# An antibody Fv against an Adlercreutzia response regulator

A lysine stood out from a helix at the centre of the site, with a glycine one turn before it and an arginine one turn after. The target was a response regulator transcription factor from Adlercreutzia, possibly a single domain of it. All structures and binding outcomes here were computed, and none was measured.

Target: MAAVAVIAIVTLLVLNKREIDERWGLAFLGKRATEEDERSRLAHRCAEVATRGRLTPREGEVLELLAEGKSLSGVASELIIAEGTAKAHTRHIYEKLGINTRQELLDLLMAES

Starting Fv: VH: QVQLVQSGAEVKKPGSSVKVSCKASGGTLSNSLTSWVRQAPGQGLEWMGWIIIADDDTNYAQKFQGRVIITADESSNTAYMELNSLKSEDTAVYYCAKEGGGGGGGGGGGNSYGLAIWGQGTMVTVSS VL: DIVLTQTPLSLPVSLGDQASISCRSSQSVVDNDLGTYFHWYLQKPGQSPKLLIYKVSNRASGVPDRFSGSGSGTDFTLKISRVEAEDLGVYFCSQRDKDERVTFGAGTKLELK

Folding the sequences together gives this model.
Amino acid sequence: MAAVAVIAIVTLLVLNKREIDERWGLAFLGKRATEEDERSRLAHRCAEVATRGRLTPREGEVLELLAEGKSLSGVASELIIAEGTAKAHTRHIYEKLGINTRQELLDLLMAES
Amino acid sequence: QVQLVQSGAEVKKPGSSVKVSCKASGGTLSNSLTSWVRQAPGQGLEWMGWIIIADDDTNYAQKFQGRVIITADESSNTAYMELNSLKSEDTAVYYCAKEGGGGGGGGGGGNSYGLAIWGQGTMVTVSS
Amino acid sequence: DIVLTQTPLSLPVSLGDQASISCRSSQSVVDNDLGTYFHWYLQKPGQSPKLLIYKVSNRASGVPDRFSGSGSGTDFTLKISRVEAEDLGVYFCSQRDKDERVTFGAGTKLELK
């Protein structure tokens, strides 16, 4: 919590520091802030789903990456695991959540929390 | 460059147990599936189960559920397969095999998704 | 468990011949969501198996381009365009199902006439 808050504060300070130099960048900064809000909401939704599904910590990490749109190869690269291992985790997530496809996962994550 | 070296041949009596080890060098077992596969003399390959060592997550073939225990010691980079209540039909060569990729020096073959790296095999003979 | 039926069980050839090995699954092994984990292995006499083809049609590292894999649904084929002496041995198909369990075919022995 504290480390995440510090990073967020530093990020916001950096963005606002150059407000005058990036006048046309106000739309860009607003777009970035909106994307960070969406990422945070998605992370909270993933945590809710992981708790209800009784996912392991590793499965929770995989769930977040899948929710962000990563392919199996992207998940594997991010977590420094084999793609076949990422597949096994994804199947366990599906089994625990009672779903069979990535689309069903995304539908579940987008459903009201 | 990952190599898997298995423990030596064993002769066992019916009803006993065997524990075969599989030590990796040149890379880690931790970030990929390690499977155990056996081959009875003159027969084909029979998958027994796998482990994801970093997560202590196992999956066993239905035939071996209740008799096989696959474990690992991450600090020694070694996987184990224990088969209990041995019968003569358990006489076989037991292989450990690792999927490719996974980083940490375990990236033999890069994009390999099957069992890319195999141990030399351990002959287990069950006889009276 | 998914049963893989290989044909033929023995395939006598002359060097330079084209060879074709069939593997039929008892139910579809295609996974359009997470990838179809259907593989081919070669075991030479006195050696451990070696991965040849992964995910239906991809050659493993160091496997010559005379080897090709294809198939869909329940029917899969391994072809060798020009058999060489080092290709002799027993070929196994394998699959990893939706429960992440593995089965192998019984093997096809490629041998000289």

Numbering runs sequentially along each chain. Antibody residues are marked heavy or light, and unmarked residues belong to the target.

## The flanks of the central helix

Relative to the starting design, the first running best, heavy isoleucine 52 to valine with light aspartate 33 to tyrosine was predicted to bind far worse. Heavy Ile52 had packed on Thr85, and light Asp33 had hydrogen-bonded to Tyr94 and the Arg102 backbone. The mutant could not be placed reliably, so neither mutation could be singled out.

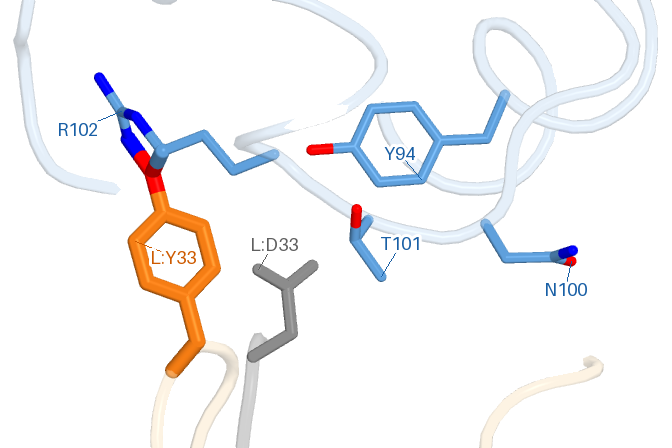
Light aspartate 33 to tyrosine near Tyr94, Thr101 and Arg102, with the old side chain gray, the new one orange and target residues blue. These views use one predicted model apiece and draw its polar contacts as dashes; the text follows the consensus of the predictions, so the two can differ.

With heavy glycine 104 to phenylalanine and light tyrosine 37 to asparagine, predicted binding appeared greatly diminished. Heavy Gly104 had made no lasting contact, but light Tyr37 had lain against Gly84 and Lys87. No dependable complex emerged; perhaps the small amide could not replace the ring's broad surface.

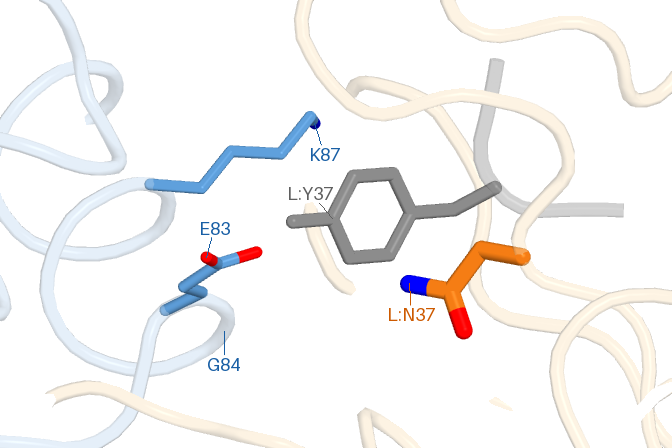
Light tyrosine 37 to asparagine, with Glu83, Gly84 and Lys87.

Heavy aspartate 55 to leucine and heavy glycine 102 to glutamate together weakened modelled binding severely. Heavy Asp55 had formed a salt bridge with Arg58 and a hydrogen bond with His89, neither possible for leucine. Heavy Gly102 had only grazed the Ile80–Ala82 loop. The mutant's position remained uncertain.

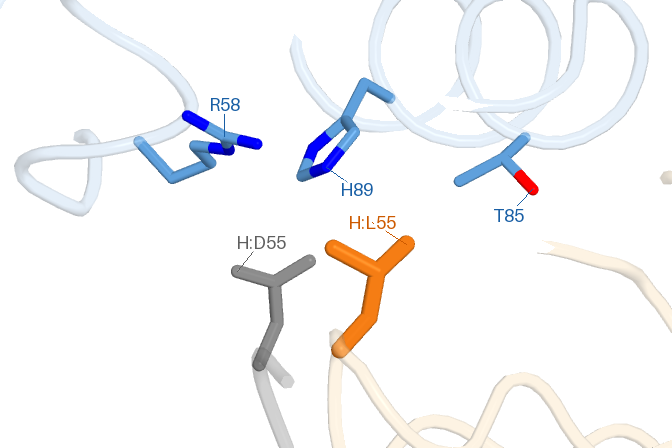
Heavy aspartate 55 to leucine, with Arg58, Thr85 and His89.

Combining heavy aspartate 55 to tyrosine with light tyrosine 37 to leucine lost much predicted strength against the running best. This removed both the charge facing Arg58 and the ring against Lys87, and left no credible arrangement to inspect.

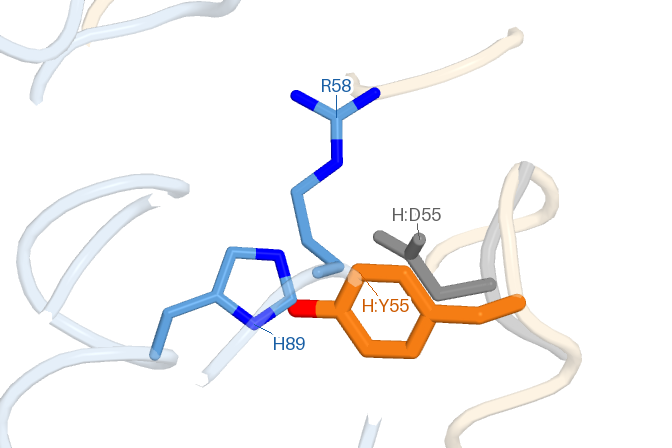
Heavy aspartate 55 to tyrosine, overlaid on the earlier pose beside Arg58 and His89.

## Lys87, Arg91 and the His89 edge

The mutant with light lysine 98 to arginine and light glutamate 100 to proline was expected to bind less avidly than the running best. Light Glu100 had salt-bridged Lys87 and Arg91, whereas proline made no stable contact. Light Arg98 put positive charge close to Arg91, which the lysine had only brushed. Trading attraction for repulsion plausibly explained the loss.

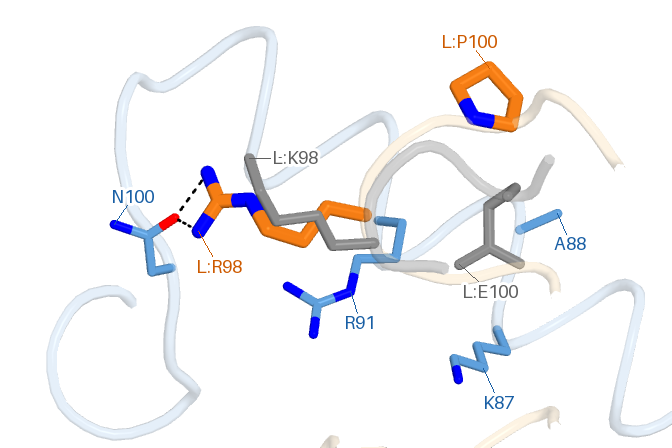
Light glutamate 100 to proline and light lysine 98 to arginine, with Lys87, Ala88 and Arg91.

Heavy serine 32 to arginine, paired with heavy aspartate 55 to tyrosine, performed far worse in the model than the running best. Heavy Ser32 had sat just at the edge of Ala82 and Thr85, perhaps with little room to grow. The carboxylate facing Arg58 was gone again, and the docking was unresolved.

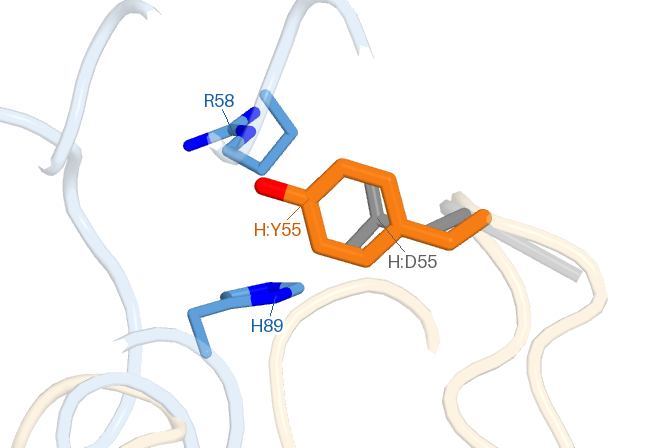
Heavy aspartate 55 to tyrosine, superposed on the earlier pose with Arg58 and His89.

Relative to the running best, the mutant with heavy aspartate 55 to histidine, heavy glycine 102 to isoleucine and heavy glycine 104 to tyrosine was predicted to bind worse. Heavy His55 still packed on Arg58 and His89, but without the salt bridge or hydrogen bond. Heavy Ile102 reached Ser77, and heavy Tyr104 skimmed Ile80. Packing apparently did not make up for the polar contacts.

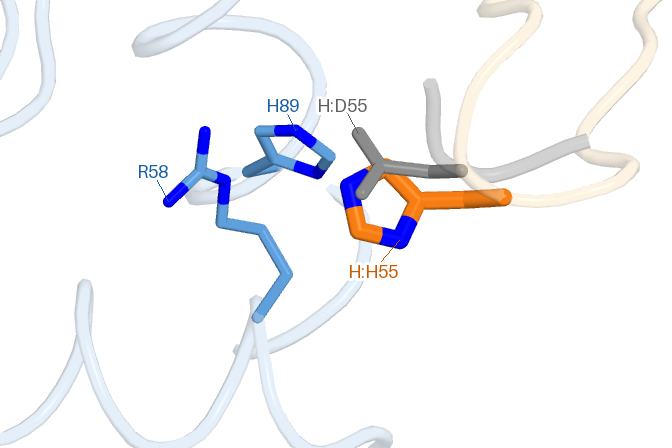
Heavy aspartate 55 to histidine, with Arg58 and His89.

## From the Ile80 loop into the helix

In the presence of heavy asparagine 31 to tyrosine and light arginine 96 to glutamate, predicted binding appeared enhanced. Light Arg96 had hydrogen-bonded to the Gly84 backbone but held its positive charge near Lys87; glutamate formed a salt bridge with that lysine instead. Heavy Tyr31 gave up Ile80 while keeping the packing on Ile81 and the backbone hydrogen bond to Ala82. Charge reversal seemed the likelier cause, though it was not tested alone. This became the running best.

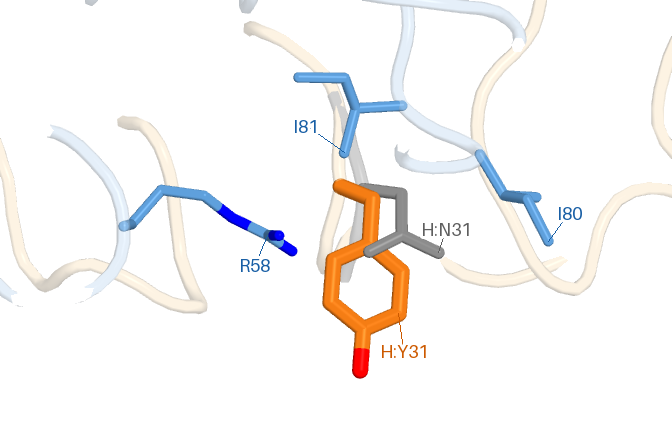
Heavy asparagine 31 to tyrosine, with Arg58, Ile80 and Ile81.

Heavy isoleucine 52 to histidine with light glutamate 96 to alanine sharply weakened computed binding. The pair replaced the branched side chain on Thr85 and removed the new salt bridge to Lys87. Without a trustworthy complex, their effects could not be separated.

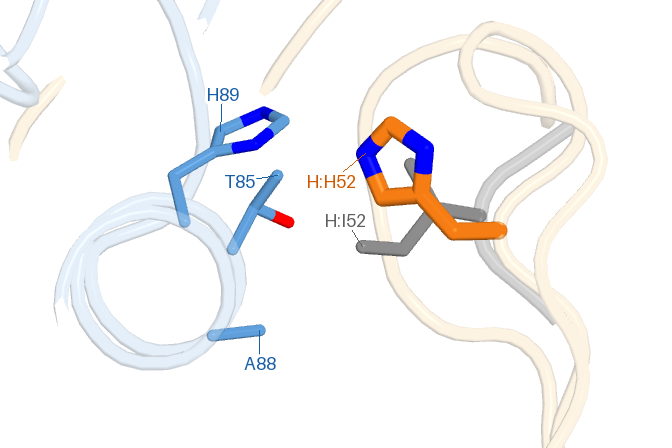
Heavy isoleucine 52 to histidine, with Thr85, Ala88 and His89.

The interaction made by light leucine 34 to glutamine with light glutamate 100 to serine lost a great deal of predicted strength. Light Gln34 kept the leucine's packing on Leu72 but not on Arg91. Light Ser100 hardly reached Lys87, and the glutamate's salt bridges disappeared, as did that between light Asp31 and Arg91. New contacts with Glu83 and Arg102 evidently did not compensate.

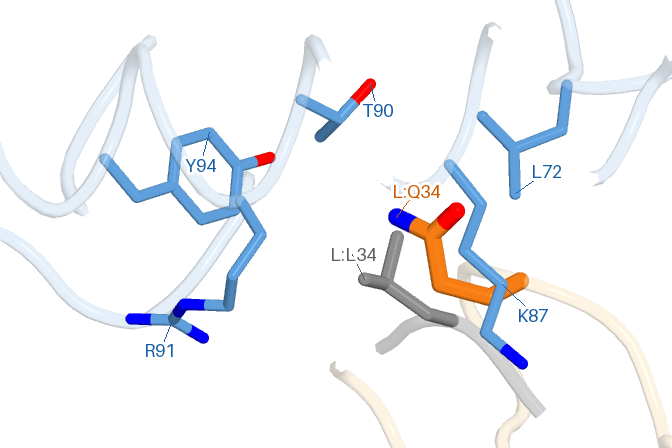
Light leucine 34 to glutamine, with Leu72, Lys87, Thr90, Arg91 and Tyr94.

The binder with heavy glycine 103 to alanine and light tyrosine 37 to glutamate was expected to bind much less avidly. Heavy Ala103 kept its backbone hydrogen bond to Ile80 and added packing there. Light Glu37 gained a salt bridge to Lys87, but light Glu96 and light Glu100 lost theirs, suggesting that the extra acid merely competed for the same lysine.

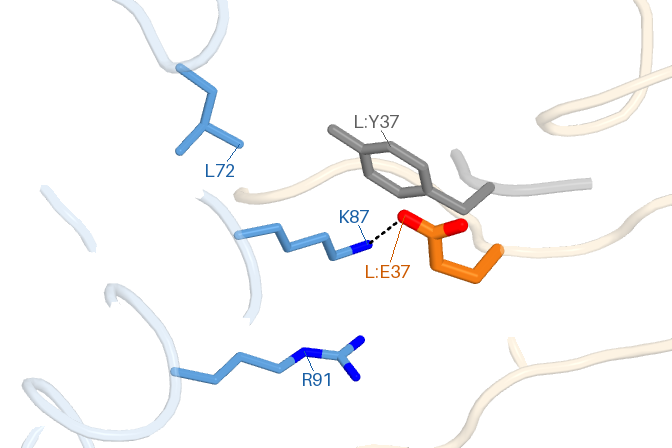
Light tyrosine 37 to glutamate, with Leu72, Lys87 and Arg91.

Heavy glycine 102 to proline with light tyrosine 37 to lysine performed far below the running best in prediction. Proline would restrict a flexible loop beside Ile80–Ala82, and lysine would bring like charge to where the ring had rested on Lys87. Both remained conjectures, since no binding mode was convincing.

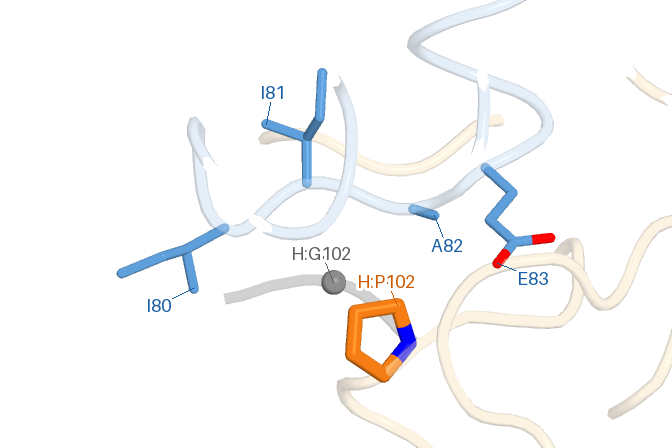
Heavy glycine 102 to proline, laid onto the earlier pose beside Ile80 through Glu83.

## The CDR3 loops over Gly84 and Lys87

Relative to the running best, heavy tyrosine 113 to serine with light glutamate 100 to asparagine was predicted to bind better. Heavy Ser113 abandoned the tyrosine's contacts with Glu83 and Gly84, and light Tyr37 picked up a hydrogen bond to Glu83. Light Asn100 exchanged the glutamate's salt bridges for hydrogen bonds to Lys87 and the Gly84 backbone, still packing on the lysine. A well-placed amide could apparently serve where proline and serine had made little contact. Both mutations were carried forward.

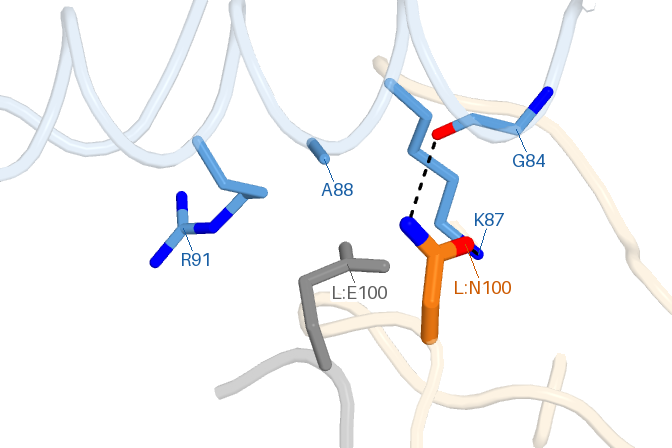
Light glutamate 100 to asparagine, with Gly84, Lys87, Ala88 and Arg91.

With heavy serine 112 to glutamate, light glutamate 96 to leucine and light lysine 98 to tryptophan, modelled binding appeared enhanced. Light Glu96 had by then nearly lost touch with Lys87, and leucine packed against it, presumably along its aliphatic stem. Light Trp98 made only glancing contact but removed the positive charge beside Arg91. Heavy residue 112 stayed clear of the target. Elsewhere, light Asp33 gained a salt bridge to Arg102, while heavy Glu99 lost its hydrogen bonds to Thr85. The trio became the running best, with the credit undivided.

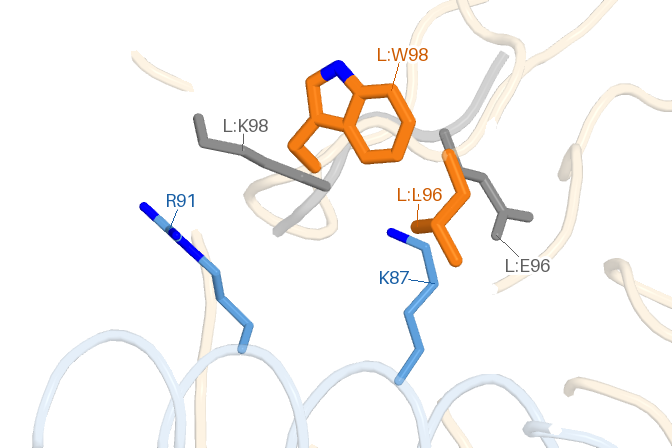
Light lysine 98 to tryptophan and light glutamate 96 to leucine, with Lys87 and Arg91.

Heavy glutamate 99 to arginine and light aspartate 33 to valine greatly weakened predicted binding. Heavy Glu99 had packed on Ala82 and hydrogen-bonded to the Gly84 backbone at the start of the helix, where exposed amides generally suit an acid. Valine could not keep the salt bridge to Arg102. The model offered no reliable placement.

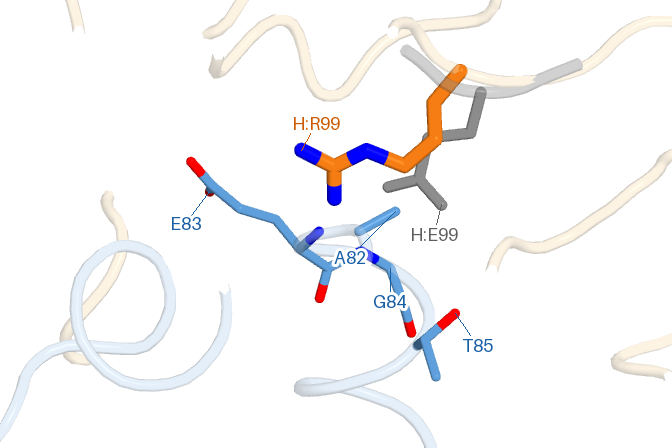
Heavy glutamate 99 to arginine, overlaid on the earlier pose with Ala82 through Thr85.

The mutant with heavy glutamate 99 to lysine and light asparagine 100 to arginine lost much computed strength against the running best. Positive charges replaced both the acid at Gly84 and the amide bonded to Lys87. Repulsion was a reasonable guess, but the complex was too uncertain to show it.

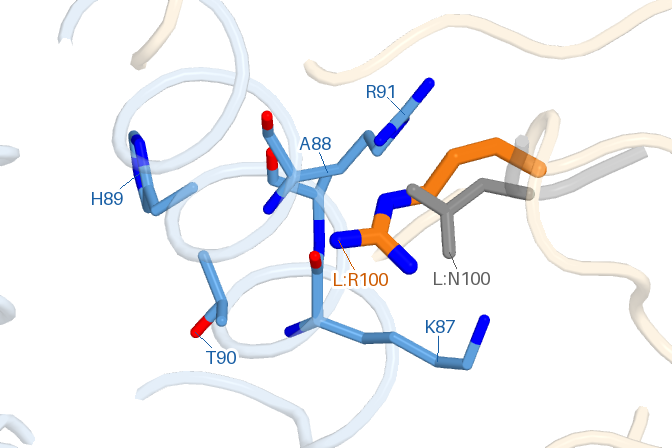
Light asparagine 100 to arginine, laid onto the earlier pose with Lys87 through Arg91.

## What the target wanted

The best design carried heavy Tyr31, Glu112 and Ser113 with light Leu96, Trp98 and Asn100. It was predicted to bind far better than the start, through a confidently modelled interface.

Final Fv: VH: QVQLVQSGAEVKKPGSSVKVSCKASGGTLSYSLTSWVRQAPGQGLEWMGWIIIADDDTNYAQKFQGRVIITADESSNTAYMELNSLKSEDTAVYYCAKEGGGGGGGGGGGNESGLAIWGQGTMVTVSS VL: DIVLTQTPLSLPVSLGDQASISCRSSQSVVDNDLGTYFHWYLQKPGQSPKLLIYKVSNRASGVPDRFSGSGSGTDFTLKISRVEAEDLGVYFCSQLDWDNRVTFGAGTKLELK

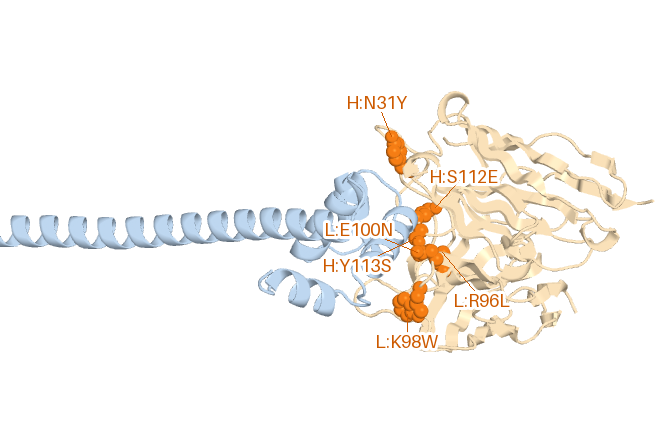
The final complex, with the target pale blue, the binder pale orange and side chains differing from the start as orange spheres.

The predictions favored surrounding Lys87 with packing from light Tyr37 and light Leu96, and hydrogen bonds from light Asn100 and the light Asp97 backbone. Hydrophobic side chains covered the nearby surface: heavy Tyr31 on Ile81, heavy Leu33 on Gly84, heavy Ile52 on Thr85, heavy Trp50 on Ala88 and light Leu34 on Leu72.

Acids suited the ends and edges of the helix, with heavy Glu99 at Gly84, heavy Asp55 at His89, heavy Asp57 at His92, light Asp99 at Arg91 and light Asp33 at Arg102. Glu83 took the opposite charge, from light Lys55.

The predictions argued against positive charge near Lys87 or Arg91, and against crowding acids around that lysine. Every mutant that replaced light Tyr37, heavy Ile52, heavy Asp55, heavy Glu99, light Asp33 or a glycine at heavy 102–104 was predicted to fare worse. Since those mutations always came with others, the modelling favored keeping these residues without showing that each was essential.